# Shaping a minibinder for a dinitrogenase cofactor biosynthesis domain

The surface our binder covers is a patch of hydrophobic strand residues, flanked by helices and loops bearing aromatic and charged side chains. It belongs to a dinitrogenase iron-molybdenum cofactor biosynthesis domain-containing protein from Eubacteriales.

Target sequence: MIYRIAIGTSDRVNITEHFGKCNRFHILDISQENDSITFVEERTTSHNETCTSHEEAVILDKINALKDCQLVLVKQIGGWSEKQLVHNGIVPLQQQGSINQALIKIKHFYKKHQFREAI

Starting minibinder, 85 residues: LTPALRGAVKMFFAVLFMLQKALNTGNKDKGFLKKLVQASKEALESLNKAEAEANAGPEPVTPEEKKAIQRLKDFMAAVLKALLN

Predicted structure:
């Protein structure tokens, strides 16, 4: 089984972006069977120039652009956006620091929760 | 799985991830836990509704799918019990 992660990063080393302001995500696929990581693409999401206030349509378009992802990894995310991601079946993970350290935690979760038994 | 049931399963799993993370980190913030309980109830209701709709339509849930769905439900109940202990 392969799961897809969208990462808010400007340097590809650390988790640096706010979900609402991020218009470009680093997309990775992780194999549950051998833990291999495959870079998929840098994905541009819809963006209404700036996120200066509550812009629901822009956030929903961003989430729709990420609908193939199982998890979104960002430094900061607002409560409304977090709720919308969950309603769309996408795990919202707010984390600081190294992408590699976050990936270790994510891999542990997916292995522990028996995803190979659920479709 | 029907598209609706697939969506409900994905939402259920996202809530389950958040519950397990809360348990692992020991987060006892009362407002946060209340929101997680509410999200869990909503996810279960959506899953049950989507399952019922699938069984009423041309693509009923298979026995294998029903077992997998039930295991997800049982796991959520266990994590909630541990978290709210």
């Amino acid at each position: 089984m392969i799961y897809r992660i969208a990462i808010g990063t400007s340097d590809r080393v650390n988790i640096t972006e706010h979900f609402g302001k991020c218009n470009r995500f680093h997309i990775l696929d992780i194999s549950q069977e051998n833990d291999s990581i495959t870079f998929v693409e840098e994905r541009t999401t819809s963006h209404n120039e700036t996120c200066t206030s509550h812009e629901e349509a822009v956030i929903l378009d961003k989430i729709n652009a990420l609908k193939d992802c199982q998890l979104v990894l960002v430094k900061q995310i607002g409560g409304w956006s977090e709720k919308q991601l969950v309603h769309n079946g996408i795990v919202p993970l707010q984390q600081q620091g190294s992408i590699n350290q976050a990936l270790i935690k994510i891999k542990h979760f997916y292995k522990k929760h028996q995803f190979r038994e659920a479709i | 799985l029907t598209p609706a049931l697939r969506g409900a399963v994905k939402m259920f799993f996202a809530v389950l991830f958040m519950l397990q993370k809360a348990l692992n980190t020991g987060n006892k913030d009362k407002g946060f836990l209340k929101k997680l309980v509410q999200a869990s109830k909503e996810a279960l209701e959506s899953l049950n509704k989507a399952e019922a709709e699938a069984n009423a339509g041309p693509e009923p849930v298979t026995p294998e799918e029903k077992k997998a769905i039930q295991r997800l439900k049982d796991f959520m109940a266990a994590v909630l019990k541990a978290l709210l202990n």

Binder helix 1 makes most of the initial contact. Its Phe13 and Phe17 lie against a cluster that includes target Leu71, Val91, Phe109 and Phe115, while its Met18 reaches target Val86 and Pro92.

All structures here, and all verdicts on binding, are computed rather than measured. Each design makes one replacement in the incumbent, the best design so far, and is compared with it.

## 1. Arg71Val

Q: How does binding shift, if at all, with Arg71Val?

A: It is predicted to shift downward. Arg71, on binder helix 3, has no steady contact with the target, yet with valine the binder cannot be placed reliably. Lost contacts do not explain this.

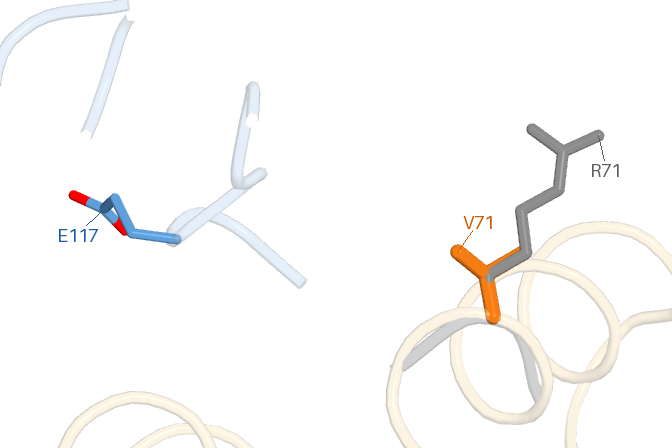
Arg71Val near target Glu117, with the old side chain in gray, the new in orange and the target's residues in blue. The close-ups each come from a single predicted structure, whose polar contacts are dashed; only those that persist from model to model count as bonds in the text.

## 2. Met11Phe

Q: Would Met11Phe bind less well than the incumbent?

A: Yes, less well, by prediction. Met11, on binder helix 1, grazes target Val86, His87 and Gly89, and phenylalanine leaves the binding arrangement uncertain. A bulky nonpolar ring may fit poorly where a flexible chain can adjust.

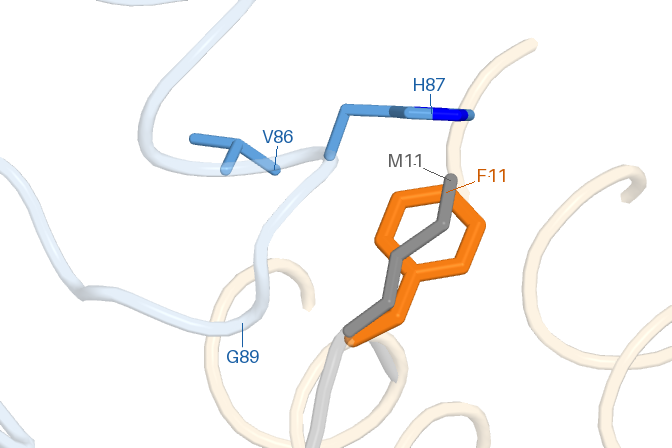
Met11Phe beside target Val86, His87 and Gly89.

## 3. Ala14Lys

Q: Good or bad for binding: Ala14Lys?

A: Bad, with a large predicted loss. Ala14, on binder helix 1, rests against target Val86 and Val91. Lysine yields no convincing complex, probably because a long side chain cannot fit a space suited to a methyl group.

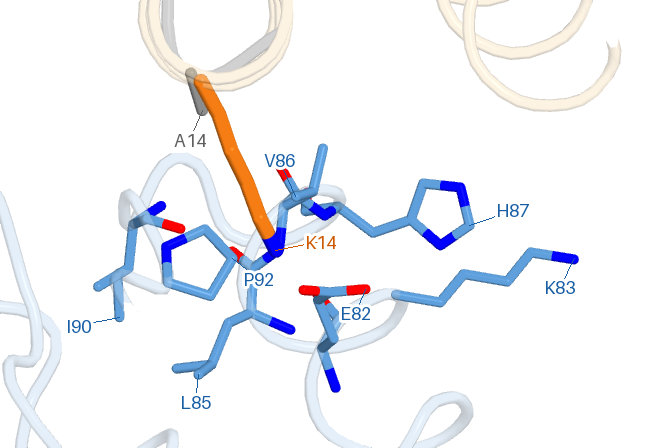
Ala14Lys laid onto the earlier design's pose, near target Glu82, Val86 and Pro92.

## 4. Lys35Arg

Q: Should Lys35Arg be avoided?

A: No, it boosts predicted binding, and this design becomes the incumbent. Lys35, on binder helix 2, has no regular partner, whereas arginine forms a salt bridge with target Glu82. Its broad guanidinium group may meet the carboxylate more readily. Elsewhere, binder Glu42 gains a hydrogen bond to target His87, and binder Ala14 parts from target Val86.

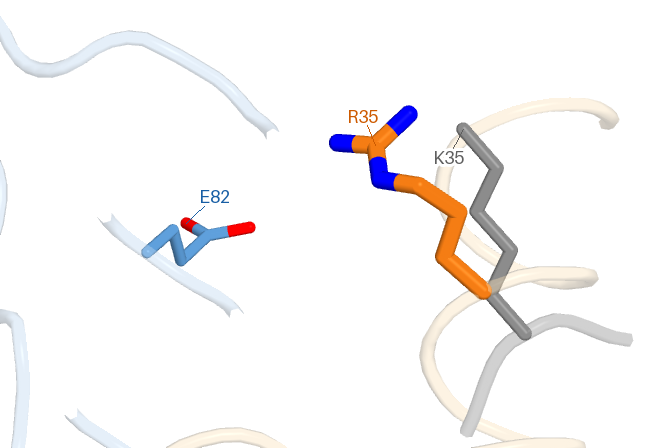
Lys35Arg with target Glu82.

## 5. Asn24Asp

Q: Which way, if either, does Asn24Asp move binding?

A: Sharply upward in the prediction, so we carry it forward. Asn24, on binder helix 1, makes no lasting contact, but aspartate lies against target His113 and hydrogen-bonds to it. The two side chains are similar in size, which suggests that the charged carboxylate is the better acceptor here.

Binder Phe17 and Lys21 also gain contact with target Phe115 and Phe109, respectively, while the losses include binder Glu42's hydrogen bond.

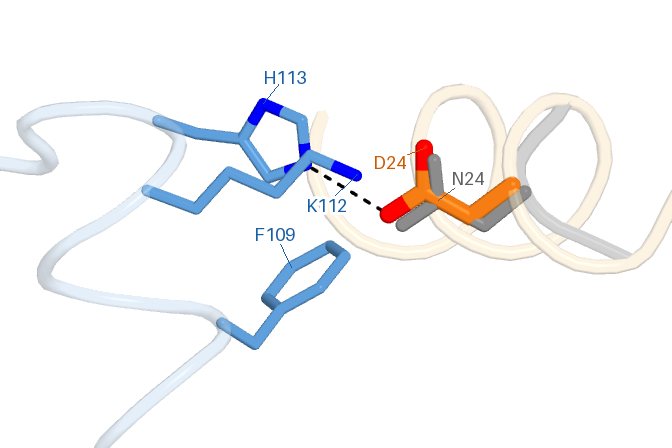
Asn24Asp with target Phe109, Lys112 and His113, the old binder laid onto the new pose.

## 6. Arg71Ala

Q: Would Arg71Ala hold the target less well than the incumbent does?

A: Yes, modelled binding is weaker. Neither residue engages the target steadily, and binder Phe13 even gains contact with target Arg116, so the contacts offer no explanation. Since valine also loses, arginine may contribute through its charge or by supporting the binder's fold.

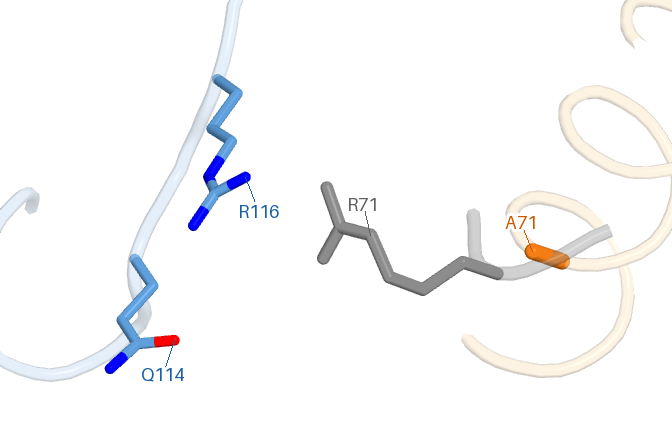
Arg71Ala near target Gln114 and Arg116.

## 7. Gln20Ser

Q: Is Gln20Ser good or bad for binding?

A: Bad, as computed. Gln20, on binder helix 1, lies against target Phe109, His113 and Phe115. Serine loses Phe115, presumably for lack of reach, and a new salt bridge from binder Asp24 to target Lys112 does not compensate.

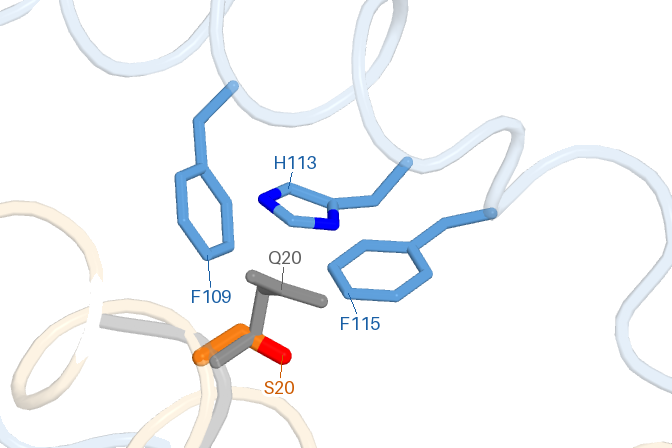
Gln20Ser with target Phe109, His113 and Phe115.

## 8. Phe13Ile

Q: Should we steer clear of Phe13Ile?

A: Yes, predicted binding drops. On binder helix 1, phenylalanine meets target Phe115, whereas isoleucine meets target Phe109 and the binder shifts. Binder Leu1 and Val9 take over contact with Phe115, but binder Lys10, Ala14 and Phe17 lose partners. The flat ring may help keep the helix in register.

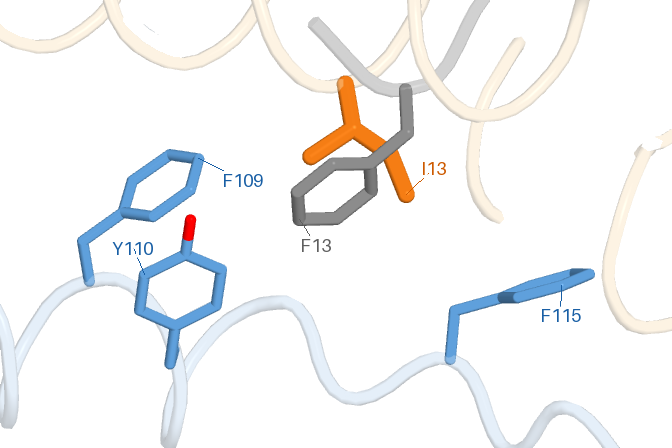
Phe13Ile among target Phe109, Tyr110 and Phe115.

## 9. Glu42Val

Q: What happens to binding, if anything, with Glu42Val?

A: It is predicted to fall steeply. Glu42, on binder helix 2, only brushes target His87, and valine finds no steady partner. Helix 1 contacts rearrange, and binder Lys10 loses its hydrogen bond to the backbone of target Lys67. Glutamate may help orient the binder more than its light contact suggests.

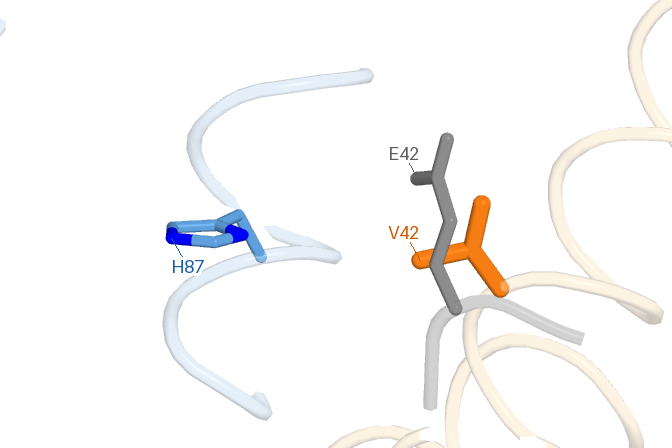
Glu42Val near target His87.

## 10. Glu42Met

Q: Would Glu42Met bind less well than the incumbent?

A: Yes, far less well in the model. Methionine also loses touch with target His87. Despite some new packing elsewhere, binder Lys10 again loses its backbone bond, and binder Met18 leaves target Val86. Methionine is long and suits helices, unlike valine, so the missing carboxylate is the likelier common cause.

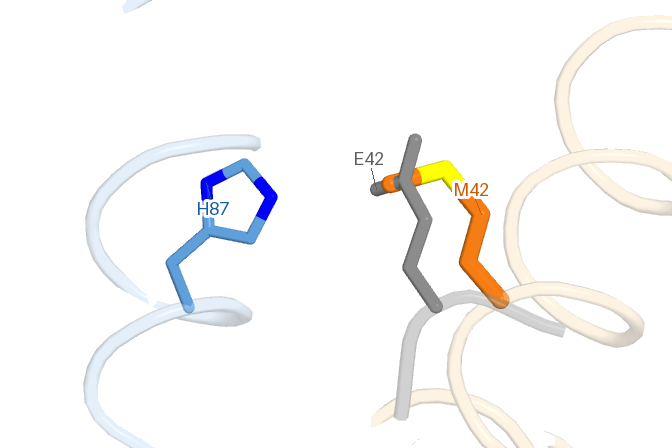
Glu42Met near target His87.

## 11. Lys10His

Q: Good or bad for binding: Lys10His?

A: Very bad, by prediction. Lys10, on binder helix 1, hydrogen-bonds to the backbone of target Lys67, and with histidine no dependable complex emerges. The shorter, mostly neutral ring probably cannot stand in for lysine's far-reaching amine.

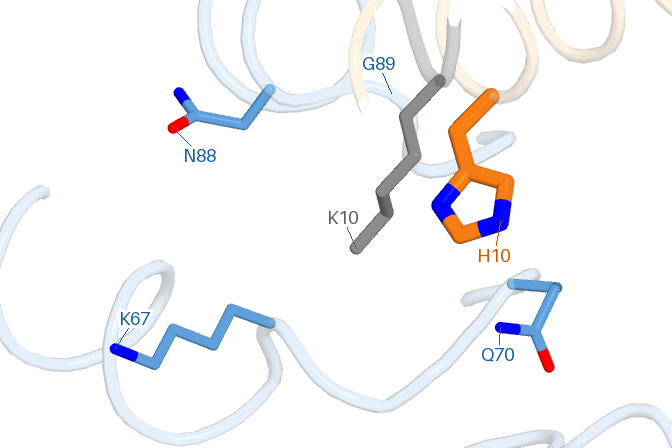
Lys10His with target Lys67, Gln70, Asn88 and Gly89.

## 12. Ala14Met

Q: Should Ala14Met be avoided?

A: Yes, expected binding drops greatly. In this incumbent, binder Ala14 sits against target Gly89, and methionine leaves the binder without a clear placement. Methionine is uncharged, so size looks like the problem it shares with lysine.

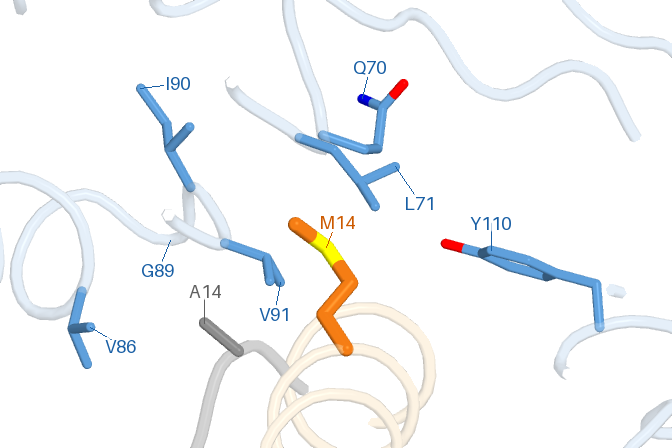
Ala14Met near target Leu71, Val86, Gly89 and Val91.

## 13. Gln20Gly

Q: How does binding respond, if at all, to Gln20Gly?

A: Computed binding shifts far downward. Glycine loses target Phe115 and merely skims target Phe109 and His113, although binder Asp24 gains the salt bridge to target Lys112. The loss exceeds serine's, consistent with still less packing, and glycine may also loosen the helix.

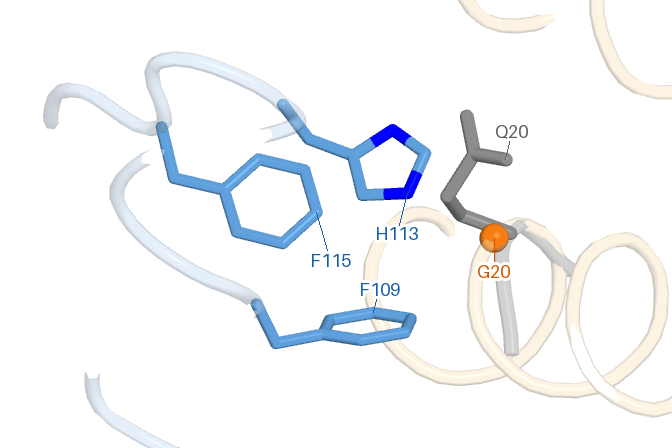
Gln20Gly with target Phe109, His113 and Phe115.

## 14. Ala14Phe

Q: Would Ala14Phe be a weaker binder than the incumbent?

A: Yes, it is predicted to be far weaker. Alanine's close fit against target Gly89 gives way to an uncertain complex. Charged, flexible and aromatic replacements all fare badly here, suggesting that binder helix 1 needs a small residue to approach the target.

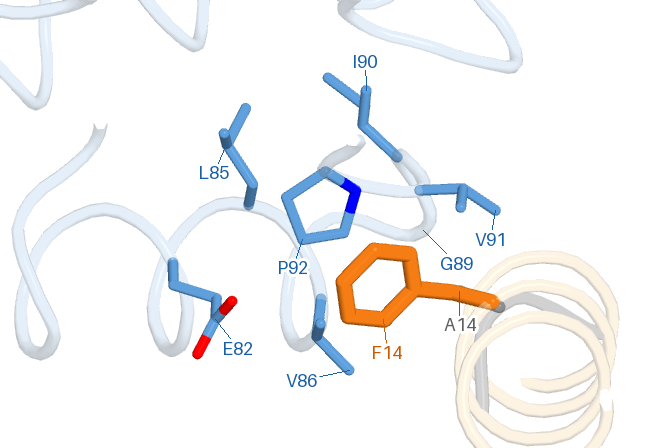
Ala14Phe laid onto the earlier design's pose, near target Val86, Gly89 and Val91.

## 15. Ala39Tyr

Q: Is Ala39Tyr good or bad for binding?

A: Good, as modelled, and it joins the incumbent. Ala39, on binder helix 2, has no steady partner. Tyrosine lies along target Glu82, Lys83 and Val86 and hydrogen-bonds to Glu82. A ring tipped with a hydroxyl seems well matched to this partly polar helix face.

Binder Lys10 and Met11 also settle against target Gly89 and Val86, respectively, and binder Asp24 forms a salt bridge with target Lys112.

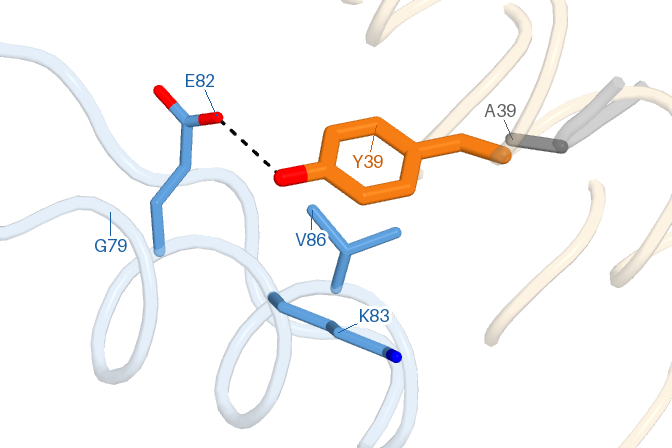
Ala39Tyr with target Gly79, Glu82, Lys83 and Val86.

## 16. Met11His

Q: Is Met11His one to avoid?

A: Not necessarily; it is predicted to be about neutral, and the incumbent keeps methionine. Both side chains rest on target Val86 and His87. Histidine is smaller and more polar than phenylalanine, which may explain the tolerance, although the two are tried in different incumbents.

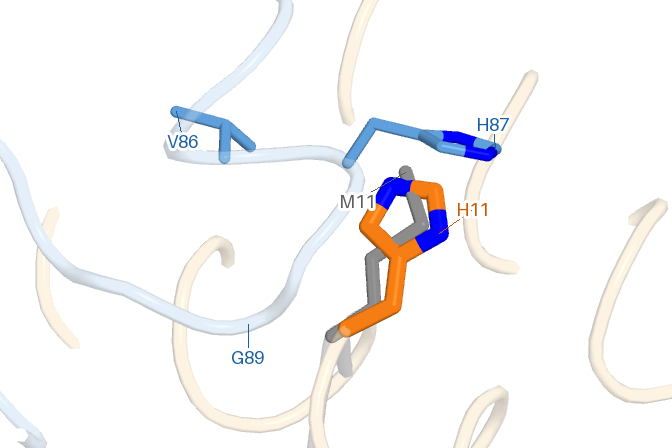
Met11His beside target Val86, His87 and Gly89.

## 17. Phe75Arg

Q: How does binding shift, if at all, with Phe75Arg?

A: It is predicted to shift upward, and we keep the replacement. Phe75, on binder helix 3, touches target His113 in the starting design but has no steady contact in the incumbent. Arginine hydrogen-bonds to the His113 backbone, where a long hydrogen-bond donor seems more useful than a nonpolar ring. The gain comes even though binder Asp24 loses its salt bridge to target Lys112.

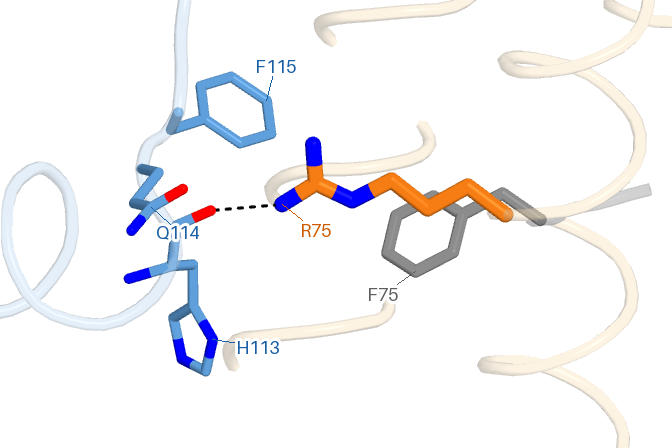
Phe75Arg with target His113, Gln114 and Phe115.

## What this target wants

The best design overall is Asn24Asp/Lys35Arg/Ala39Tyr/Phe75Arg. Its interface is confidently modelled, and it is predicted to bind far better than the start.

Final sequence: LTPALRGAVKMFFAVLFMLQKALDTGNKDKGFLKRLVQYSKEALESLNKAEAEANAGPEPVTPEEKKAIQRLKDRMAAVLKALLN

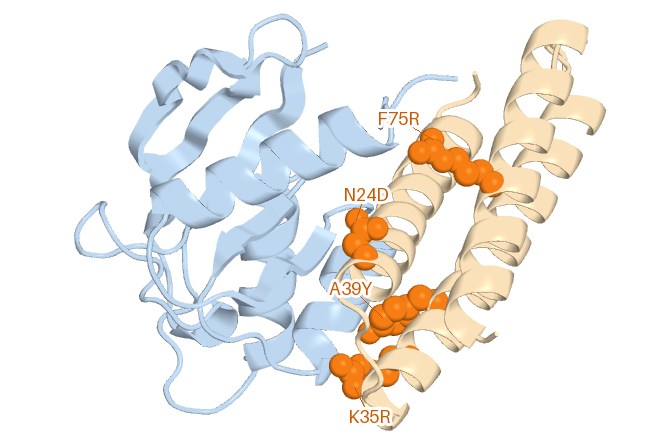
The whole final complex, with the target pale blue, the binder pale orange and the side chains that differ from the start as orange spheres.

The predictions favor an interface carried by binder helix 1, with a long amine at Lys10, an aromatic ring at Phe13, a small side chain at Ala14, and enough reach at Gln20 to meet the target's rings. Binder Phe17 and Met18 cover the hydrophobic patch, though no replacement tests them.

Around that core, they favor polar groups with specific partners: binder Asp24 and Arg75 for target His113, binder Arg35 and Tyr39 for target Glu82, and binder Glu42 for target His87, to which it hydrogen-bonds in the final complex. Binder position 11 accepts methionine or histidine.

On the binder, the predictions argue against enlarging Ala14, shortening Gln20, making Glu42 hydrophobic, or placing histidine at 10, phenylalanine at 11 or isoleucine at 13. They also favor keeping binder Arg71, even though it has no steady partner on the target.